# Variants of a nanobody against a PqqD family protein

The target was the GeoRSP system PqqD family protein from Desulfuromonadia.

Target sequence: MKKVFRNPDVMWREEEDSLLEASAGLEKGNDVTEVGTSLLFSDGIMITLNLMGTEIWKICDGRTVEEIIDSLLADFEVERAVLSQDVHSFLQDLEQKGFIFYG

Starting nanobody, numbered sequentially along the chain: QVQLQESGGGLVQAGGSLRLSCAASERLSSFDEMGWYRQAPGKEREFVATISRGGTIKYADSVKGRFTISRDNAKNTVYLQMNSLKPEDTAVYYCAAIRRGPYGSTLYWGQGTQVTVSS

Modelled complex:
């Protein structure tokens, strides 16, 4: 049962215009996976996050991986098995790059 | 760690040609796309060209027909052949590698190589 924390040394920002674009596209049923809604910077690495990635990043606030998954299932129409696999892989990648840490 | 090293920049007269190279520390197939961006003084970094793992190529409108992106997977190297160069092409050219995922993308940069086109 791992708790997930953003590394406070990571610089990041949301892109308001892109957030509006992604939200509007999603309501129309469009695939908005390629619309970046936030940017993360650390140690010469830049990560663009889409709508779901931004949501995950924002809730890496000491909650567990399972709590993150539960929160996403409440807000997005996705299958749990696919989501769980993708979330675990994403967090592992962020941890390897130093963007989050586990507690 | 991913490392990208550009070479081939320099000073050239308008109408001339240069070939840029980018050596990657990993196999090129480990990235979804590789490509080139550039940044002129006082401007934001802008897209120039990309080549996907599967070979799909895209160019910025401003370079289409003049620049050609290519790769050599055996050498882990991506190239940018720049022909018919204009003073407007003056910039630091950065190699970029992109790794995509379901929640976003990671963009890795090289250190850049200066291209200066004199009139």
């Amino acid at each position: 049962m791992k708790k997930v924390f953003r590394n406070p040394d990571v610089m990041w920002r949301e892109e308001e215009d892109s957030l509006l674009e992604a939200s509007a596209g999603l309501e129309k049923g469009n695939d908005v996976t390629e619309v970046g809604t936030s940017l993360l910077f650390s140690d010469g690495i830049m990560i663009t996050l889409n709508l779901m990635g931004t949501e995950i990043w924002k809730i890496c606030d000491g909650r567990t991986v399972e709590e993150i998954i539960d929160s996403l299932l409440a807000d997005f129409e996705v299958e749990r098995a696919v989501l769980s696999q993708d979330v675990h892989s994403f967090l592992q990648d962020l941890e390897q790059k130093g963007f989050i840490f586990y507690g | 760690q991913v490392q990208l090293q550009e070479s081939g920049g320099g000073l050239v007269q308008a109408g001339g040609s240069l070939r840029l190279s980018c050596a990657a520390s990993e196999r090129l197939s480990s990235f979804d796309e590789m490509g080139w961006y550039r940044q002129a003084p006082g401007k934001e970094r802008e897209f120039v060209a990309t080549i996907s793992r599967g070979g799909t190529i895209k160019y910025a409108d401003s370079v289409k027909g003049r620049f050609t992106i290519s790769r050599d997977n055996a050498k882990n190297t991506v190239y940018l052949q720049m022909n018919s160069l204009k003073p407007e092409d003056t910039a630091v050219y950065y190699c970029a590698a992109i790794r995509r995922g379901p929640y976003g993308s990671t963009l890795y940069w090289g250190q850049g190589t200066q291209v200066t086109v004199s009139s």

All structures and binding effects described here were predicted by computation, and none was measured.

## CDR3 along the target's strand and helices

Round 1 made the edit P102N in the binder's CDR3 loop, where Pro102 rested against target Asp86 and formed a backbone hydrogen bond to target Asn50. The variant was predicted to bind about as well, so the starting design remained the baseline. Asn102 kept the backbone bond and hydrogen-bonded to Asp86, apparently an even exchange for the proline's packing.

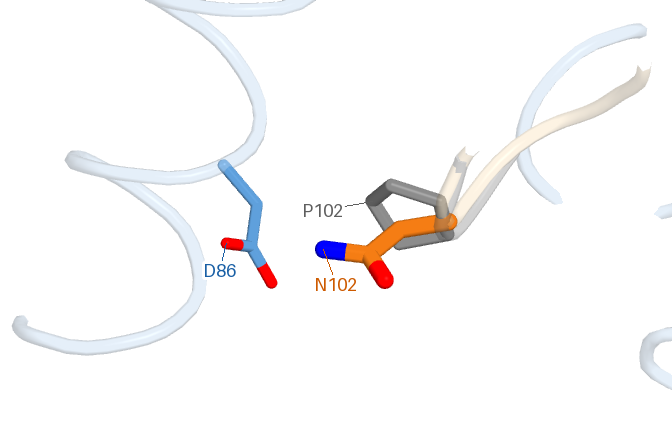
P102N beside target Asp86, with the old side chain gray, the new one orange and target residues blue. In every panel, a dashed line is a polar contact in that particular model; some don't hold up in repeat predictions, and the text doesn't count them.

Round 2 tested L107T. Binder Leu107 lay against Met46 in a target strand, and their backbones shared a hydrogen bond. L107T was a stronger predicted binder and became the baseline. Thr107 made the same contacts, so the gain may have come from the preference of β-branched residues for an extended backbone, which suits strand pairing.

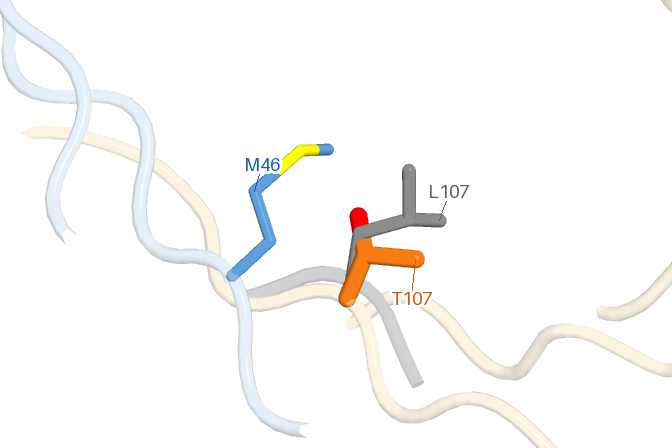
L107T beside target Met46.

In round 3, T107I replaced the new threonine opposite target Met46. The modelled interaction was essentially unchanged, and Thr107 stayed. Isoleucine, also β-branched, preserved both packing and backbone pairing, suggesting that the hydroxyl was dispensable.

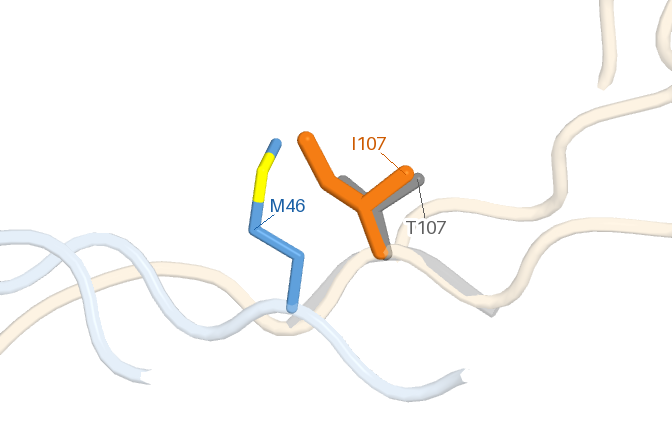
T107I beside target Met46.

Round 4 introduced T106L at a binder threonine that touched target Ile47. The variant was predicted to bind worse and was dropped. Leu106 reached target Ile45 and Lys97 as well as Ile47, so broader packing did not help. A small polar side chain may fit better here.

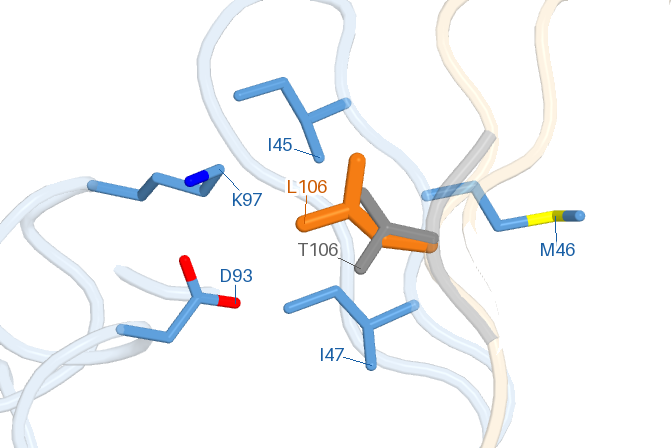
T106L among target Ile45, Ile47, Asp93 and Lys97.

Round 5 tried G104L, where binder Gly104 only grazed target Thr48, Leu49 and Asn50. G104L was a far weaker predicted binder and was discarded. The variant could not be placed reliably on the target, leaving its contacts unknown. Possibly the loop ran too close to the target to admit a leucine.

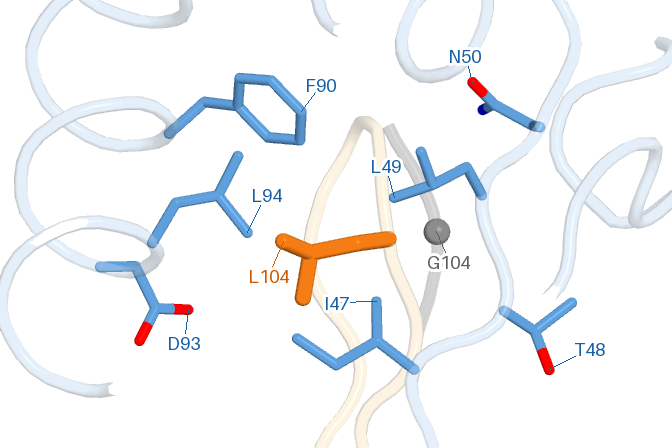
G104L near target Ile47, Thr48, Leu49, Asn50 and Phe90.

Round 6 made Y103Q. Binder Tyr103 paired its backbone with target Asn50 and nestled among the target's helical residues Met52, Gly53, Ile56, Asp86, Val87 and Phe90. With this edit, the computed interaction held about steady, and the baseline stood. Gln103 retained only the backbone bond and the packing with Met52 and Phe90, while binder Pro102 lost touch with Asp86. The surviving contacts may have been the important ones.

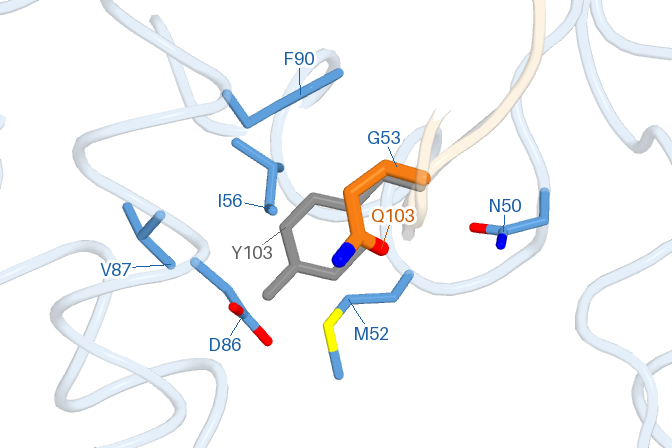
Y103Q among target Asn50, Met52, Ile56, Val87 and Phe90.

In round 7, T107G removed the binder side chain lying against target Met46. The variant was predicted to bind worse, so threonine was kept. Gly107 preserved the backbone bond but lost the packing, and binder Arg99 came near the similarly positive target Lys97. Lost packing, a more flexible strand and repulsion could each have contributed.

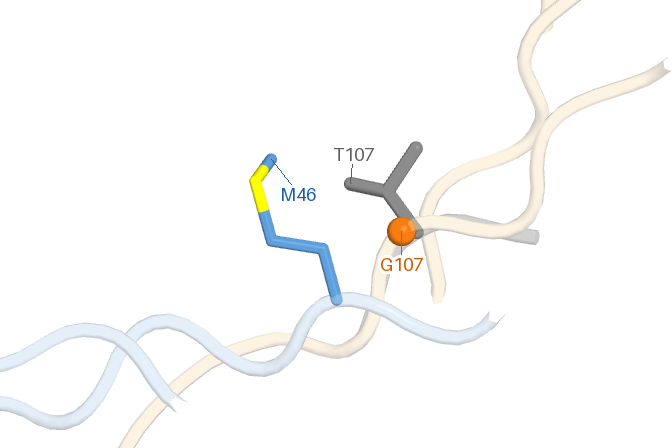
T107G beside target Met46.

## The tip and base of CDR3

Round 8 tested P102K at the binder proline that contacted target Asp86 and Asn50. P102K was a stronger predicted binder and joined L107T in the baseline. Lys102 maintained both contacts and added a salt bridge to Asp86. The charge pairing may have helped, as may relief from proline's backbone constraint, although asparagine had brought no gain.

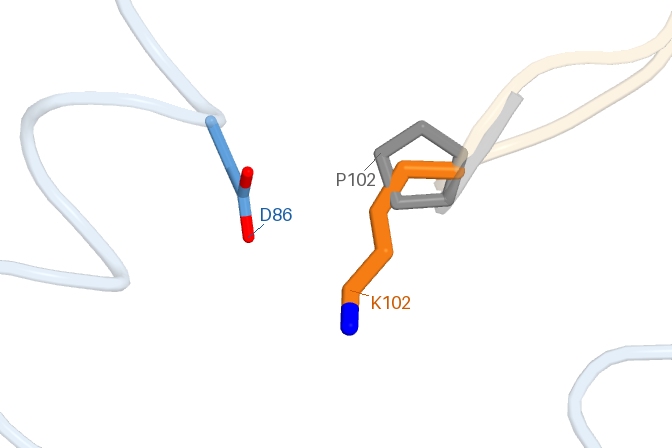
P102K beside target Asp86.

Round 9 introduced I98L at the base of CDR3, where Ile98 had no lasting contact with the target. The modelled interaction remained much the same, and the edit was not kept. Leu98 made no stable contact either, consistent with a conservative exchange outside the interface.

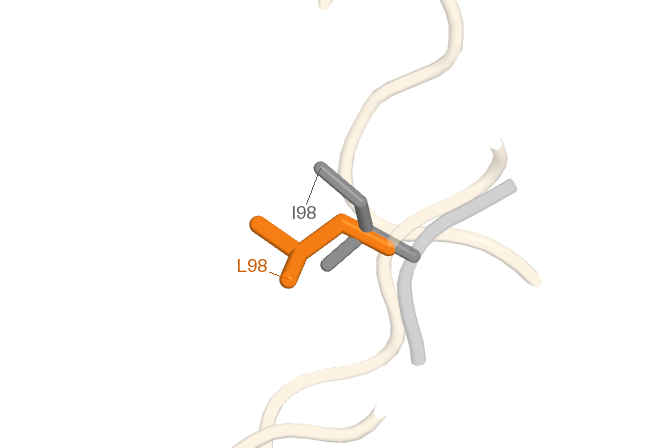
I98L, with no target residue near enough to draw.

Round 10 made G104T at the binder glycine that skimmed target Thr48, Leu49 and Asn50. The variant was predicted to bind worse and was set aside. Thr104 pressed against target Ile47, Leu49 and Phe90, while binder Tyr103 lost contact with target Val87. Together with G104L, this suggested that a side chain here crowded the loop out of its preferred position.

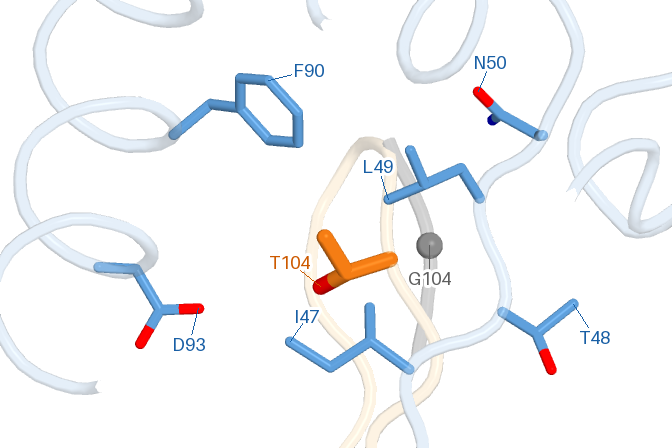
G104T near target Ile47, Leu49 and Phe90.

In round 11, K102T replaced the binder lysine salt-bridged to target Asp86. K102T was predicted to be about equally effective, and lysine stayed. Thr102 lacked the bridge but still touched Asp86 and bonded to target Asn50 through the backbone. The bridge therefore seemed inessential, and the contacts did not fully explain the preferences at this position.

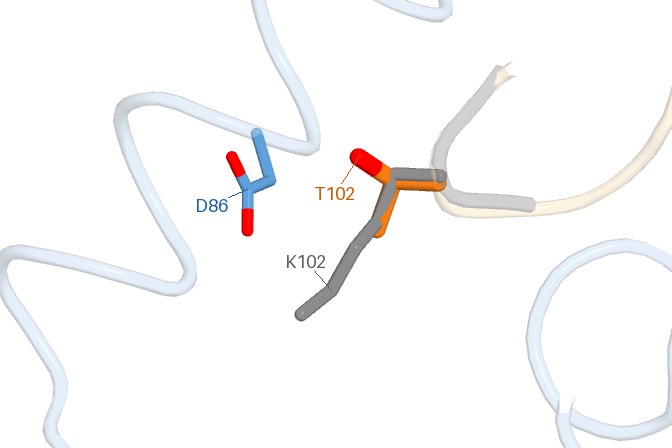
K102T beside target Asp86.

Round 12 tried Y103L on the binder tyrosine spanning the target's helical patch around Met52 and Phe90. The computed interaction persisted at about the same strength, leaving the baseline unchanged. Leu103 kept the backbone bond to target Asn50 and, like glutamine earlier, packed only against Met52 and Phe90. An aromatic ring appeared unnecessary.

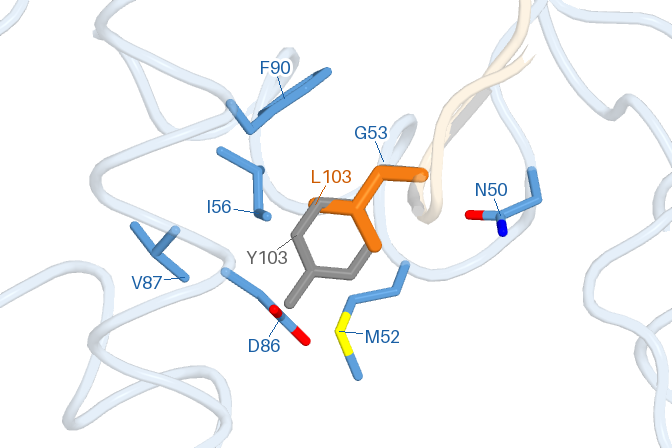
Y103L among target Asn50, Met52, Ile56, Val87 and Phe90.

Round 13 repeated Y103Q with Lys102 now present and Tyr103 covering the same patch. The variant was again predicted to bind about as well, and tyrosine stayed. Gln103 held on to target Asn50, Met52 and Phe90. Since glutamine and leucine both served, reach probably mattered more than polarity.

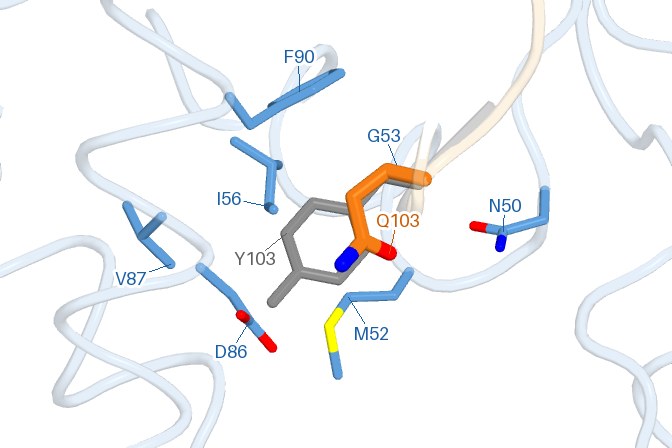
Y103Q near target Asn50, Met52, Asp86 and Phe90.

## The target's helical face and adjoining strand

Round 14 introduced T106E. In this baseline, binder Thr106 touched target Ile47 and Lys97 and hydrogen-bonded to the lysine. T106E was a weaker predicted binder and was rejected. Glu106 kept the packing and formed a salt bridge with Lys97, but it also approached target Asp93. Repulsion between the acids may have outweighed the bridge, or glutamate, like leucine, may simply have been too large.

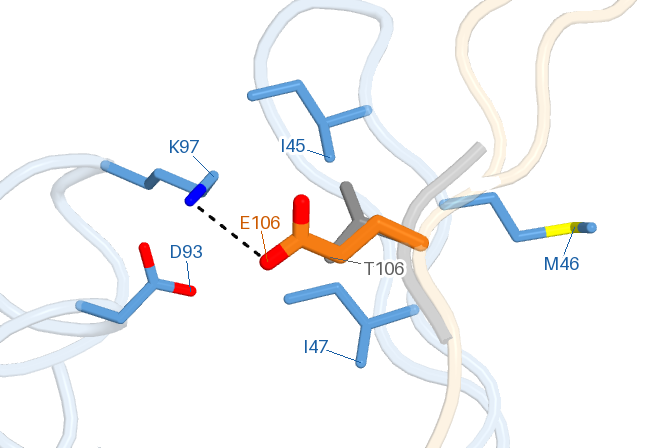
T106E among target Ile47, Asp93 and Lys97.

In round 15, Y103S shortened the binder side chain that lay across the target's helical patch. The modelled interaction weakened greatly, and tyrosine was retained. Ser103 still bonded to target Asn50 and touched Phe90, but no longer reached Met52. Every tolerated residue had contacted both Met52 and Phe90, which suggested that spanning them anchored the loop.

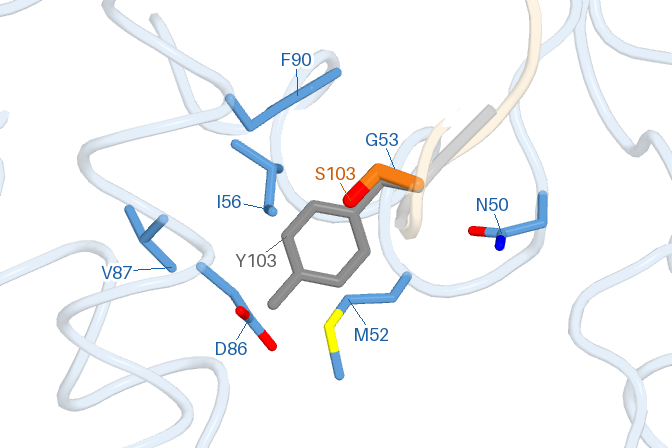
Y103S among target Asn50, Met52, Ile56, Val87 and Phe90.

Round 16 tested T107F at the binder threonine paired with and resting on target Met46. The variant was predicted to bind better and became the baseline. Phe107 preserved those contacts and extended to target Thr48. Alternate side chains point to the same face of a strand, so the ring could plausibly cover both residues while remaining comfortable in an extended backbone.

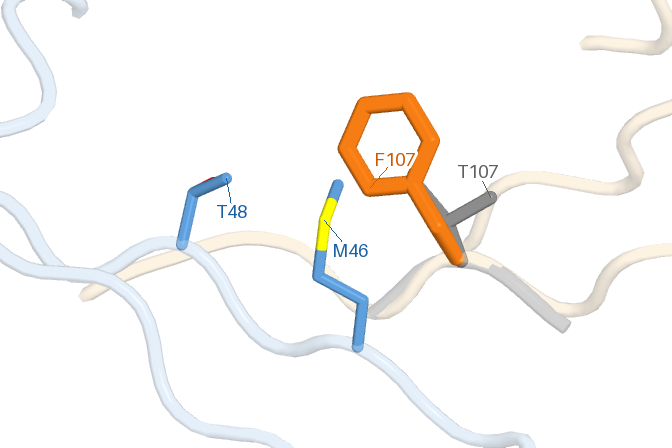
T107F beside target Met46 and Thr48.

Round 17 made S105D, where binder Ser105 shared a backbone hydrogen bond with target Thr48. S105D was a comparable predicted binder and was not adopted. Asp105 kept that bond, although binder Thr106 stopped packing against target Lys97. The tolerance probably reflected a position that worked mainly through its backbone.

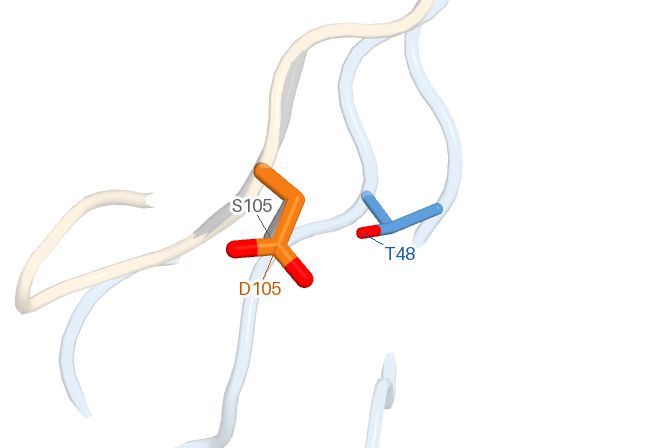
S105D beside target Thr48.

Round 18 retried I98L alongside Phe107, with binder Ile98 still making no persistent target contact. This time the computed interaction weakened, and isoleucine stayed. Leu98 also lacked a stable contact, but binder framework residue Trp109 lost its packing against target Met46. The effect was probably indirect, and the contrast with round 9 suggested that it depended on the surrounding sequence.

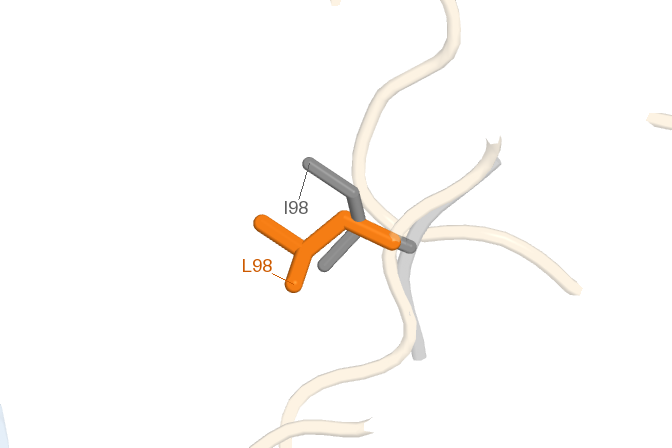
I98L, with no target residue close enough to show.

## The whole interface

The best design carried P102K and L107F relative to the start. It was predicted to bind far better than the starting nanobody, with moderate confidence in the modelled interface.

Final sequence: QVQLQESGGGLVQAGGSLRLSCAASERLSSFDEMGWYRQAPGKEREFVATISRGGTIKYADSVKGRFTISRDNAKNTVYLQMNSLKPEDTAVYYCAAIRRGKYGSTFYWGQGTQVTVSS

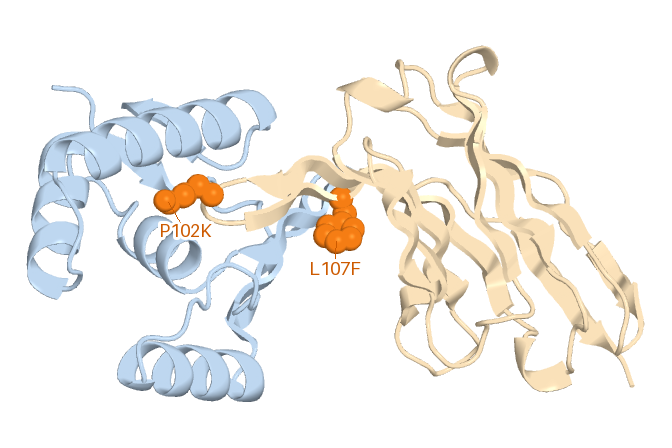
The final complex, with the target pale blue, the binder pale orange and side chains that differ from the start as orange spheres.

The predictions favored a CDR3 whose backbone bonded to target Asn50, Thr48 and Met46 through binder positions 102 and 103, 105 and 107, respectively. Position 103 needed enough length to reach both target Met52 and Phe90, which tyrosine, leucine and glutamine supplied. Position 107 did best with phenylalanine across target Met46 and Thr48, followed by β-branched residues. Lysine suited position 102 beside target Asp86, with threonine about as good, and position 105 accepted serine or aspartate. Binder Tyr108 and Trp109, never edited, completed the interface against target Ile45 and Met46.

The predictions also favored keeping glycine at 104, the small polar threonine at 106 and isoleucine at 98. The changes to avoid were added bulk at 104, larger or acidic side chains at 106, and residues at 103 or 107 too short to reach their packing partners.